Mutational analysis of an antibody Fv designed against an ArsR family regulator

The starting design is an antibody Fv that sits on a largely helical surface of an ArsR family transcriptional regulator from Alphaproteobacteria. All structures and binding effects described here are predicted by computation, and none is measured in the laboratory.

Target sequence: MKPTDLTELKTNANVMAARLKMMSHPERLLMLCRMDEGEVSVTELVALTGLSQSSVSQHLAMLREEGVVTIRGEAQTRYYSLKDNVVRQIIHALCDICENSCE

Starting design: VH: QVQLQESGPGLVKPSETLSLTCTVSGGSINIGGYYWGWIRQPPGKGLEWIGSIRHTGYAKYNPSLKSRVTISVDTSKNQFSLKMNSMTAADTAVYYCARARVGSLDDSGRLVPGYIDYWGQGTLVTVSS VL: QSALTQPPSVSGAPGQRVAISCTGSSANIDPRLGVHWYQQLPRTAPKLLIYGYDNRPSGVPDRFSGSQSGTSASLVITGLQPEDEADYFCQSALFLPKRIVFGTGTKVTVL

Here is the predicted structure of the unmutated complex.
């Protein structure tokens, strides 16, 4: 056993845990599921979540800082989309599970 | 102008696998914002959603059919496909491919979920010995 | 069970008004999301007629209108014309789980 092997395992666990933490809020999860379908405006996410624009913007800033989402500007509108592939795969798994049991 | 065309056999024997392909022209399948779907209609009956796929390969299925259906996409050929195992006479239907837009807001700011904006011509598939 | 309920048929004379209901439960229609409508002329593929509540795509005459309240939606055809004789299907999309649900279909007959 080498120290670098144990260090790498712990580093990967911390990264995965941080990603799961980003998905642990109901409204952030909803926004992530929508962004997985394609880019989306803040206005649409406000309508989807029922949160205030400032609250949606705070959630998006958190996701962007963690590298989970990316932003594209077009004129005066900002569009968000899902960037991180690990989060995408987890979102797919959660949405597929909910497809059969979320009633 | 986007057009969708189904292709595949019109006759399938019981217990065999149906394989259909939808060819997309007048636009690219390799773009976000759409689902590429399969819907069927038994003669004289209603519409049944089979499943849909995004250009990335992520597919969603009708729960009642999920165990025997696979949808795939080949963006290099601008095509997506349906495979349905264990065909029976009850599966005789016209099979449509379709493009659905991802949901968005309308001009009044209301949520509009995904809807089908283009349908293929449809192909009759008969399951008979 | 998974289909939205529509009357099997409605009829009207040319120039008259017909209405087609589309009803479901909270499990089949999300009241926050619009319902869509498709027209299927005889021996043809369906065509989008109304998307979300009451939005008409380009090329659809304004005699076609949609409305929605709770888990019910309605398609209204005013000034009924012979070419409106077709099958009409409503469609909802469920948000969680993500799936598409069609109505049972309504045949419109022009007398």
């Amino acid at each position: 056993m080498k120290p670098t092997d144990l260090t790498e395992l712990k580093t990967n666990a911390n990264v995965m845990a941080a990603r799961l933490k980003m998905m642990s809020h109901p409204e952030r999860l909803l926004m992530l599921c929508r962004m997985d379908e394609g880019e989306v405006s803040v206005t649409e996410l406000v309508a989807l979540t029922g949160l205030s624009q400032s609250s949606v913007s705070q959630h998006l800033a958190m996701l962007r800082e963690e590298g989970v989402v990316t932003i594209r500007g077009e004129a005066q509108t900002r569009y968000y989309s899902l960037k991180d592939n690990v989060v995408r795969q987890i979102i797919h798994a959660l949405c597929d599970i909910c497809e059969n049991s979320c009633e | 102008q986007v057009q969708l065309q189904e292709s595949g056999p019109g006759l399938v024997k019981p217990s065999e696998t149906l394989s259909l392909t939808c060819t997309v022209s007048g636009g690219s399948i390799n773009i976000g914002g759409y689902y590429w779907g399969w819907i069927r209609q038994p003669p004289g009956k209603g519409l049944e959603w089979i499943g849909s796929i995004r250009h990335t390969g992520y597919a969603k299925y009708n729960p009642s059919l999920k165990s025997r259906v696979t949808i795939s996409v080949d963006t290099s050929k601008n095509q997506f496909s349906l495979k349905m195992n264990s065909m029976t006479a009850a599966d005789t239907a016209v099979y449509y491919c379709a493009r659905a837009r991802v949901g968005s807001l309308d001009d009044s700011g209301r949520l509009v979920p995904g809807y089908i904006d283009y349908w293929g011509q449809g192909t009759l598939v008969t399951v008979s010995s | 069970q998974s289909a939205l309920t529509q009357p099997p048929s409605v009829s009207g004379a040319p120039g008259q008004r017909v209405a087609i209901s589309c009803t479901g439960s909270s499990a089949n229609i999300d009241p926050r999301l619009g319902v869509h409508w498709y027209q299927q002329l005889p021996r043809t593929a369906p065509k989008l007629l109304i998307y979300g509540y009451d939005n008409r795509p380009s090329g659809v005459p304004d005699r076609f209108s949609g409305s929605q309240s709770g888990t019910s939606a309605s398609l209204v055809i005013t000034g009924l014309q012979p070419e409106d004789e077709a099958d009409y299907f409503c469609q909802s999309a469920l948000f969680l789980p993500k799936r598409i649900v069609f109505g049972t279909g309504t045949k419109v007959t022009v007398l």

Residues are numbered sequentially along each chain rather than by an antibody convention. Heavy-chain Tyr35, Arg54 and Val102 and light-chain Lys98 surround target Glu37, while heavy-chain Tyr58 and Lys60 face the target helix bearing His92, Asp96 and Glu99. Heavy-chain Leu105 and Leu111 lie along the target stretch from Thr43 to Leu48, and light-chain Phe95 rests on target Leu30 and Leu48. Each trial mutates the parent sequence, meaning the best design up to that point, and is compared with it.

Trial 1. Heavy-chain Tyr58→Asp is combined with light-chain Arg99→Tyr. Tyr58, in CDR-H2, lies against target His92 and hydrogen-bonds to target Asp96; Arg99, in CDR-L3, only grazes target Glu99. The variant shows greatly reduced predicted binding and yields no reliable pose. A carboxylate near target Asp96 may be repelled, but the two mutations cannot be separated.

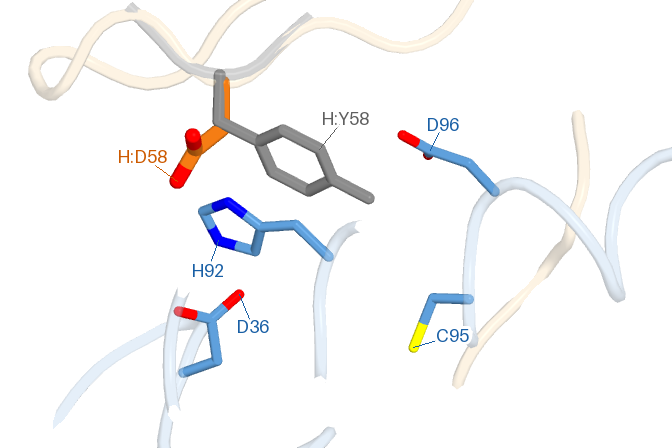
Heavy-chain Tyr58→Asp overlaid on the parent pose near target His92 and Asp96, with the old side chain gray, the new one orange and target residues blue. In every panel, a dashed line is a polar contact in that particular model; the text follows the consensus of the predictions, so the two can differ.

Trial 2. Heavy-chain Tyr58→Asn alone replaces the ring that contacts target His92 and Asp96. The variant is predicted to behave as a severely compromised binder, and its placement is uncertain. Asparagine is neutral and can hydrogen-bond, so the loss probably reflects the missing reach and flat surface of tyrosine.

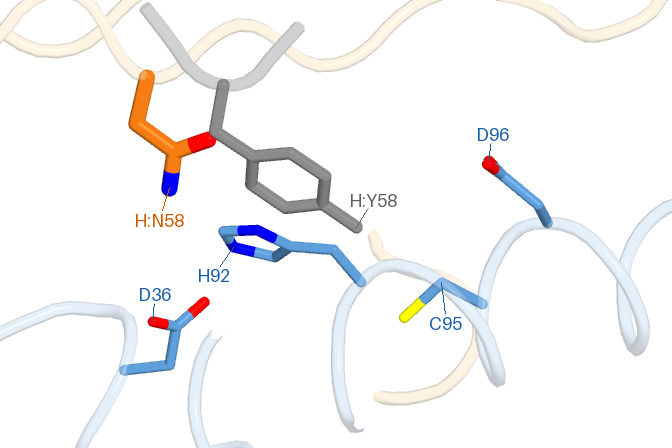
Heavy-chain Tyr58→Asn with target Asp36, His92, Cys95 and Asp96.

Trial 3. Heavy-chain Tyr58→Arg is paired with light-chain Arg99→Asn, altering the contacts with target His92 and Asp96 and the marginal one with target Glu99. The pair is classified as strongly affinity-reducing in the prediction, with no dependable complex. Arginine could in principle pair with target Asp96, but it does not sustain binding in this modelled combination.

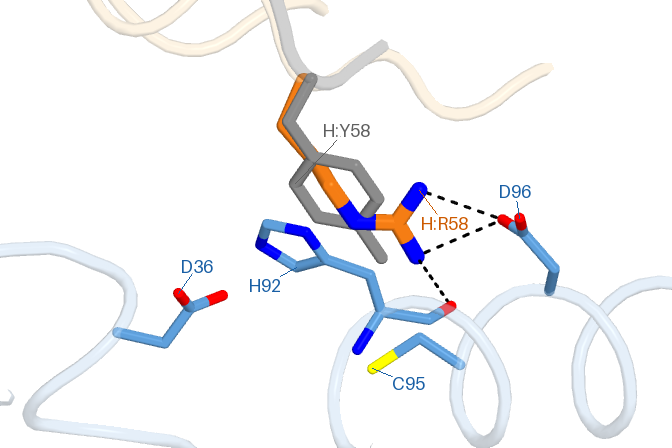
Heavy-chain Tyr58→Arg with target Asp36, His92, Cys95 and Asp96.

Trial 4. Light-chain Ala27→Phe changes a CDR-L1 residue that has no persistent target contact. Judged against the parent sequence, it confers essentially no change in predicted binding and is not retained. The new ring also finds no steady partner. Heavy-chain Tyr58 loses its hydrogen bond to target Asp96, suggesting that this bond is dispensable.

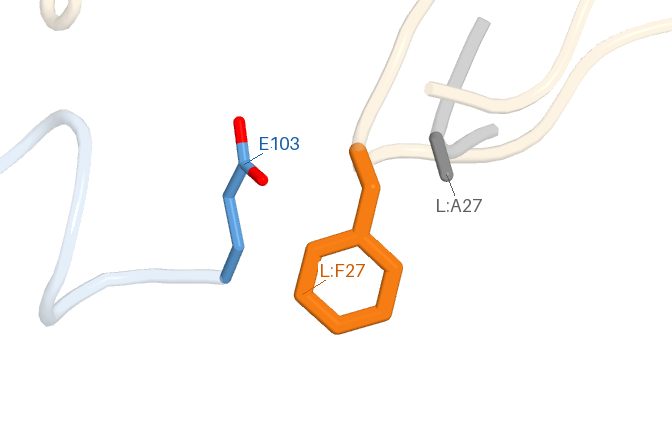
Light-chain Ala27→Phe with target Glu103.

Trial 5. Heavy-chain Leu111→Val shortens a CDR-H3 side chain that rests on target Ala47 and Leu48. With this mutation, the Fv is predicted to bind less tightly. Valine keeps both contacts, and light-chain Phe95 and Leu96 gain packing on target Glu37 and Leu29, respectively, while the heavy-chain Tyr58 bond to target Asp96 lapses. These changes do not clearly explain the result, although a side chain branched close to the backbone may fit this nonpolar patch less well.

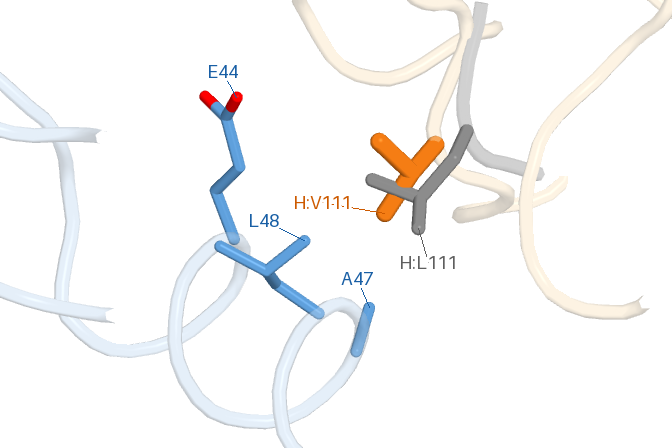
Heavy-chain Leu111→Val with target Glu44, Ala47 and Leu48.

Trial 6. Heavy-chain Tyr58→Ile puts an aliphatic side chain in place of the ring beside target His92 and Asp96. The variant shows sharply reduced predicted binding and cannot be placed with confidence. Hydrophobicity alone appears insufficient, which points again to the shape and length of tyrosine.

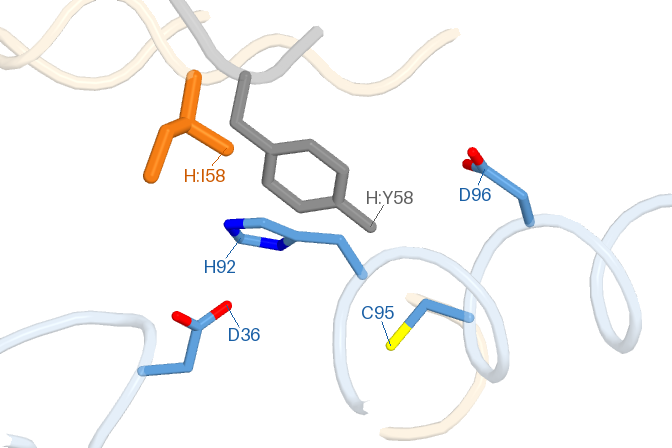
Heavy-chain Tyr58→Ile with target Asp36, His92, Cys95 and Asp96.

Trial 7. Heavy-chain Ser104→Asn and Leu111→Ile are introduced together in CDR-H3. Ser104 just brushes target Glu44, and Leu111 covers target Ala47 and Leu48. The variant behaves as a much poorer binder in the model, without a credible pose. Isoleucine shares the early branching of valine, which may contribute, but Asn104 could equally be responsible.

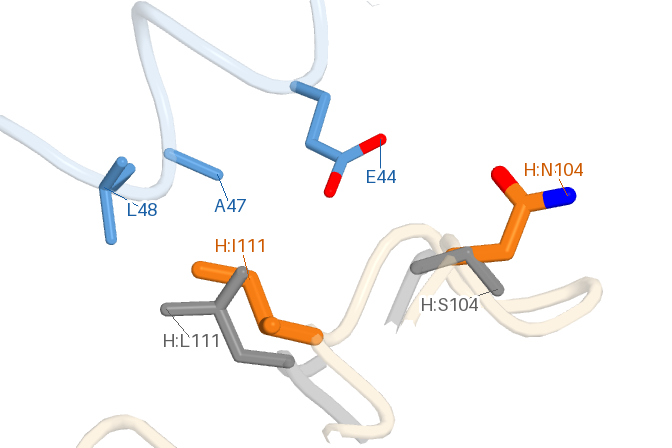
Heavy-chain Ser104→Asn and Leu111→Ile with target Glu44, Ala47 and Leu48.

Trial 8. Light-chain Arg32→His alters a CDR-L1 residue in only slight contact with target Leu48. Its predicted classification is strongly affinity-reducing, and no trustworthy pose emerges. So light a contact does not account for so large an effect, though the length or charge of arginine may matter on this acidic surface.

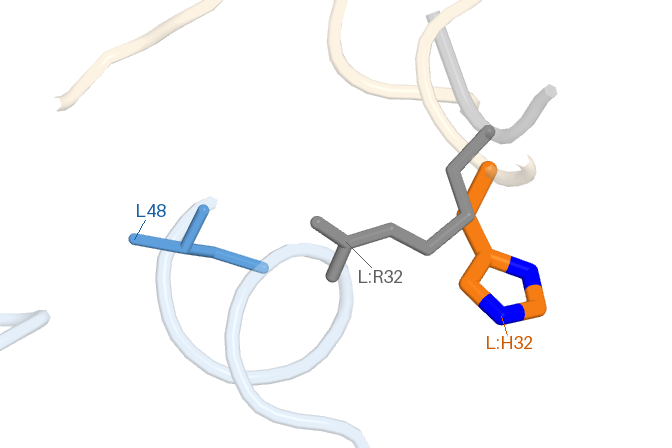
Light-chain Arg32→His with target Leu48.

Trial 9. Heavy-chain Tyr61→His accompanies heavy-chain Leu105→Phe. Tyr61, in CDR-H2, skims target Glu99, while Leu105, in CDR-H3, lies on target Thr43 and Glu44. Relative to the parent sequence, the pair confers greatly diminished predicted binding, leaving the pose unresolved. Phenylalanine may be too bulky here, but its effect is not isolated.

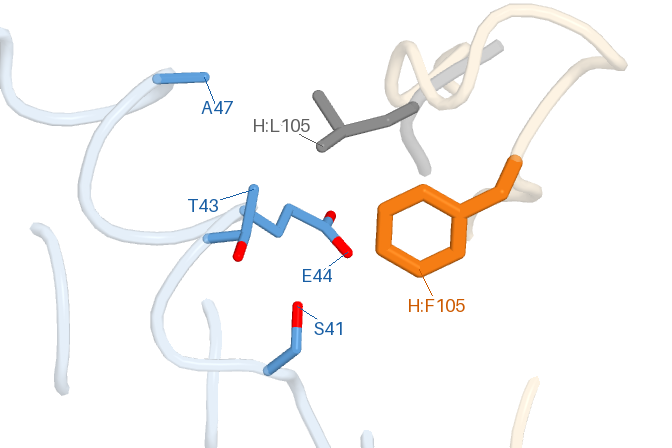
Heavy-chain Leu105→Phe overlaid on the parent pose near target Thr43, Glu44 and Ala47.

Trial 10. Heavy-chain Lys60→Arg changes a CDR-H2 residue that forms salt bridges with target Asp96 and Glu99. With this mutation, the Fv is predicted to bind more tightly. Arginine keeps both bridges, packs against target Cys95 and hydrogen-bonds to its backbone, although heavy-chain Tyr58 loses its bond to target Asp96. The broad guanidinium group probably engages more of this helix than a single amine can. The variant becomes the parent sequence.

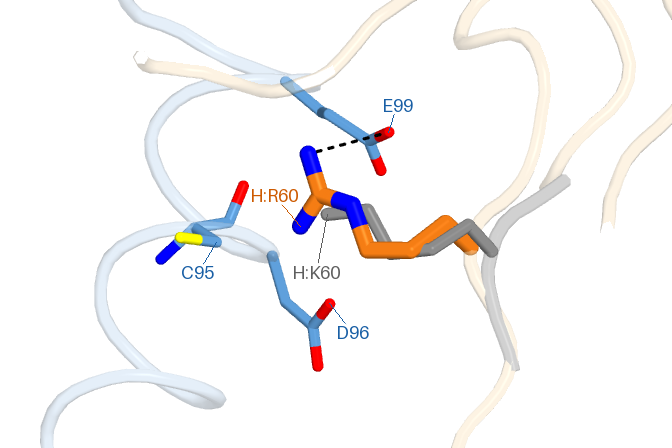
Heavy-chain Lys60→Arg with target Cys95, Asp96 and Glu99.

Trial 11. Heavy-chain Gly103→Ile adds a side chain at a CDR-H3 position that lightly contacts target Arg34 and Glu44. The variant shows improved predicted binding. Isoleucine extends these glancing contacts to target Glu37 and Leu48, and heavy-chain Pro63 now rests on target Asn100. Because the contacts at position 103 remain slight, the benefit may come from filling space or stiffening the loop. Ile103 joins Arg60 in the parent sequence.

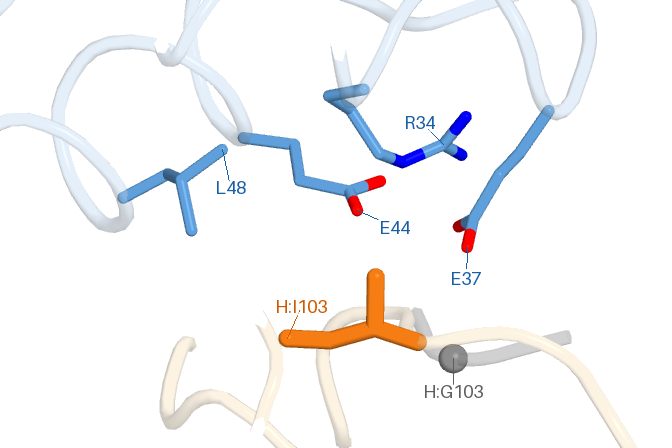
Heavy-chain Gly103→Ile with target Arg34, Glu37, Glu44 and Leu48.

Trial 12. Light-chain Lys98→Arg changes a CDR-L3 residue that packs against target Glu37 and forms a salt bridge with it. The variant is predicted to behave much like the parent sequence and is not retained. Arginine preserves both interactions and adds a hydrogen bond to the backbone of target Cys33. Either basic residue seems adequate, and the extra bond brings no evident gain.

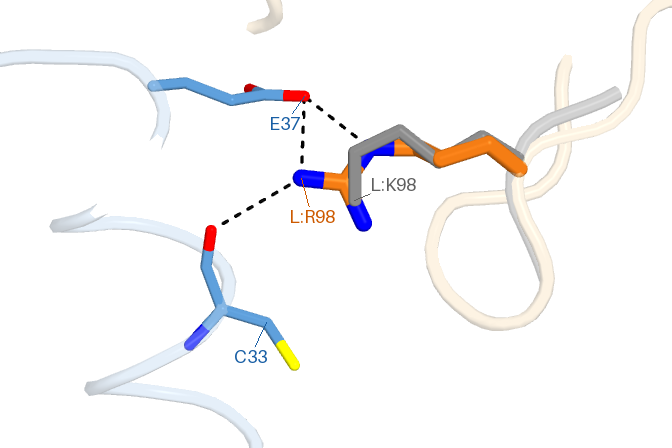
Light-chain Lys98→Arg with target Cys33 and Glu37.

Trial 13. Heavy-chain Arg60→Lys restores the original residue where arginine engages target Cys95, Asp96 and Glu99. The prediction classifies it as strongly affinity-reducing, with no reliable pose. Charge is conserved, so the result supports a specific role for the guanidinium group. Since lysine does allow a pose in the starting design, heavy-chain Ile103 may make the Fv more dependent on Arg60.

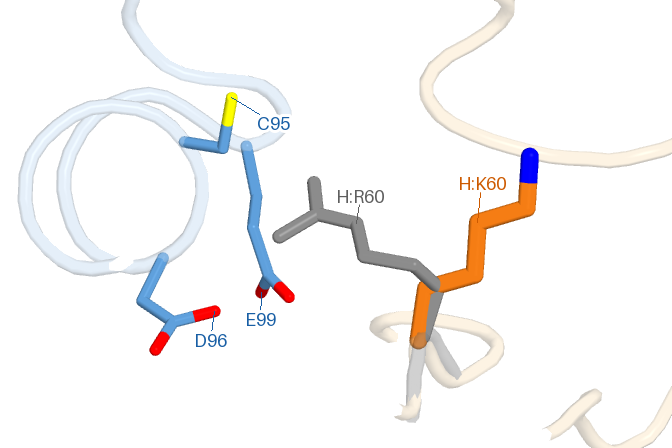
Heavy-chain Arg60→Lys overlaid on the parent pose near target Cys95, Asp96 and Glu99.

Trial 14. Heavy-chain Tyr58→Thr and Leu105→Asn replace the residues lying against target His92 and against target Thr43 and Glu44, respectively. Judged against the parent sequence, they confer far weaker predicted binding and no dependable placement. Both trade packing surface for a small polar group, and the earlier single mutations suggest that losing Tyr58 could suffice.

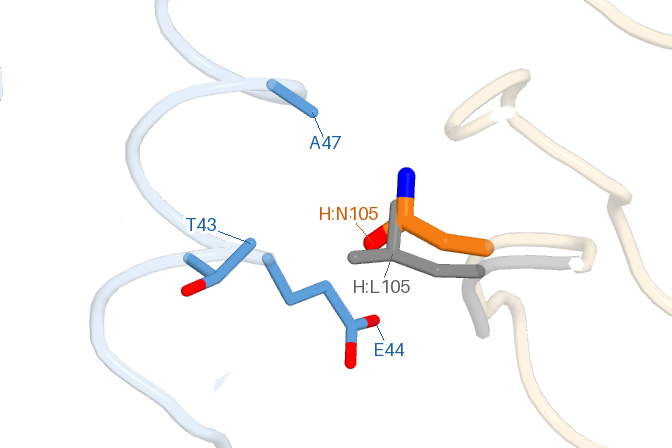
Heavy-chain Leu105→Asn with target Thr43, Glu44 and Ala47.

Trial 15. Heavy-chain Arg54→Leu is combined with heavy-chain Pro113→Gly. Arg54, in CDR-H2, packs on target Asp36 and Glu37 and binds Asp36 through a salt bridge and a backbone hydrogen bond; Pro113, in CDR-H3, has no steady target contact. With both mutations, the Fv is predicted to bind more tightly, and they are retained. Leu54 packs only on target Glu37, and Gly113 stays clear of the target. The backbones of heavy-chain Gly33 and Ile103 gain hydrogen bonds to the target Glu37 backbone and to target Arg34, respectively. Light-chain Lys98 releases target Glu37, and heavy-chain Arg60 loses its bond to target Cys95. A smaller side chain and a more flexible loop may let the Fv settle closer, but neither mutation can be credited alone.

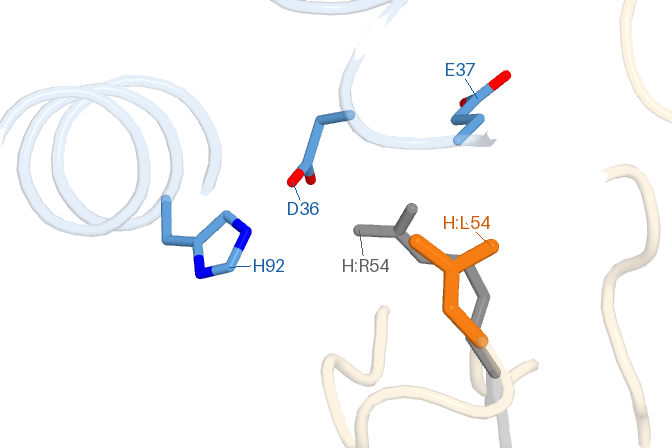
Heavy-chain Arg54→Leu with target Asp36, Glu37 and His92.

The best design overall is the trial 15 variant, which carries heavy-chain Arg54→Leu, Lys60→Arg, Gly103→Ile and Pro113→Gly. It is predicted to bind far better than the starting design, with a confidently modelled interface.

Final design: VH: QVQLQESGPGLVKPSETLSLTCTVSGGSINIGGYYWGWIRQPPGKGLEWIGSILHTGYARYNPSLKSRVTISVDTSKNQFSLKMNSMTAADTAVYYCARARVISLDDSGRLVGGYIDYWGQGTLVTVSS VL: QSALTQPPSVSGAPGQRVAISCTGSSANIDPRLGVHWYQQLPRTAPKLLIYGYDNRPSGVPDRFSGSQSGTSASLVITGLQPEDEADYFCQSALFLPKRIVFGTGTKVTVL

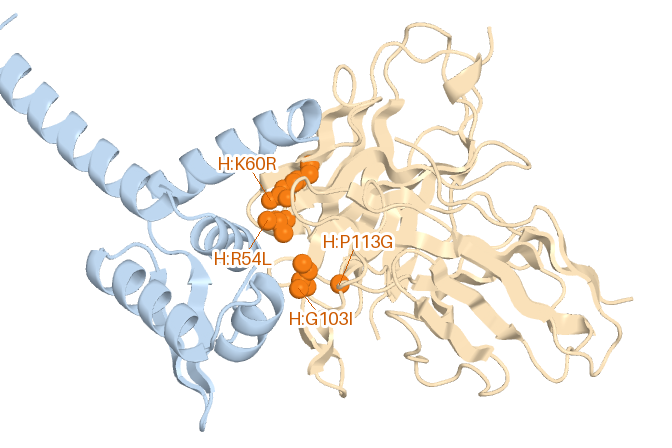
The final complex, with the target pale blue, the Fv pale orange and side chains that differ from the start as orange spheres.

The predictions favor a binder that encloses target Glu37 with aromatic and aliphatic side chains, here heavy-chain Tyr35, Leu54 and Val102 and light-chain Phe95, with hydrogen bonds from heavy-chain Tyr35 and the Gly33 backbone. Salt bridges to target Asp36 and Glu37 appear dispensable in this arrangement. Along the target helix from His92 to Glu99, they favor tyrosine at heavy-chain 58 and arginine over lysine at heavy-chain 60. The final model, however, shows no steady Arg60 contact, and heavy-chain framework residue Lys66 pairs with target Glu99.

Against target Thr43 to Leu48, the predictions favor leucine at heavy-chain 111 and, less certainly, 105, with isoleucine nearby at 103. They also favor keeping light-chain Arg32, which hydrogen-bonds to the backbone of target Leu48 in the final model. The changes to avoid are non-aromatic replacement of heavy-chain Tyr58, β-branched residues at heavy-chain 111 and histidine at light-chain 32. Even lightly contacting positions can carry a large predicted effect, whereas an added contact does not by itself improve predicted binding.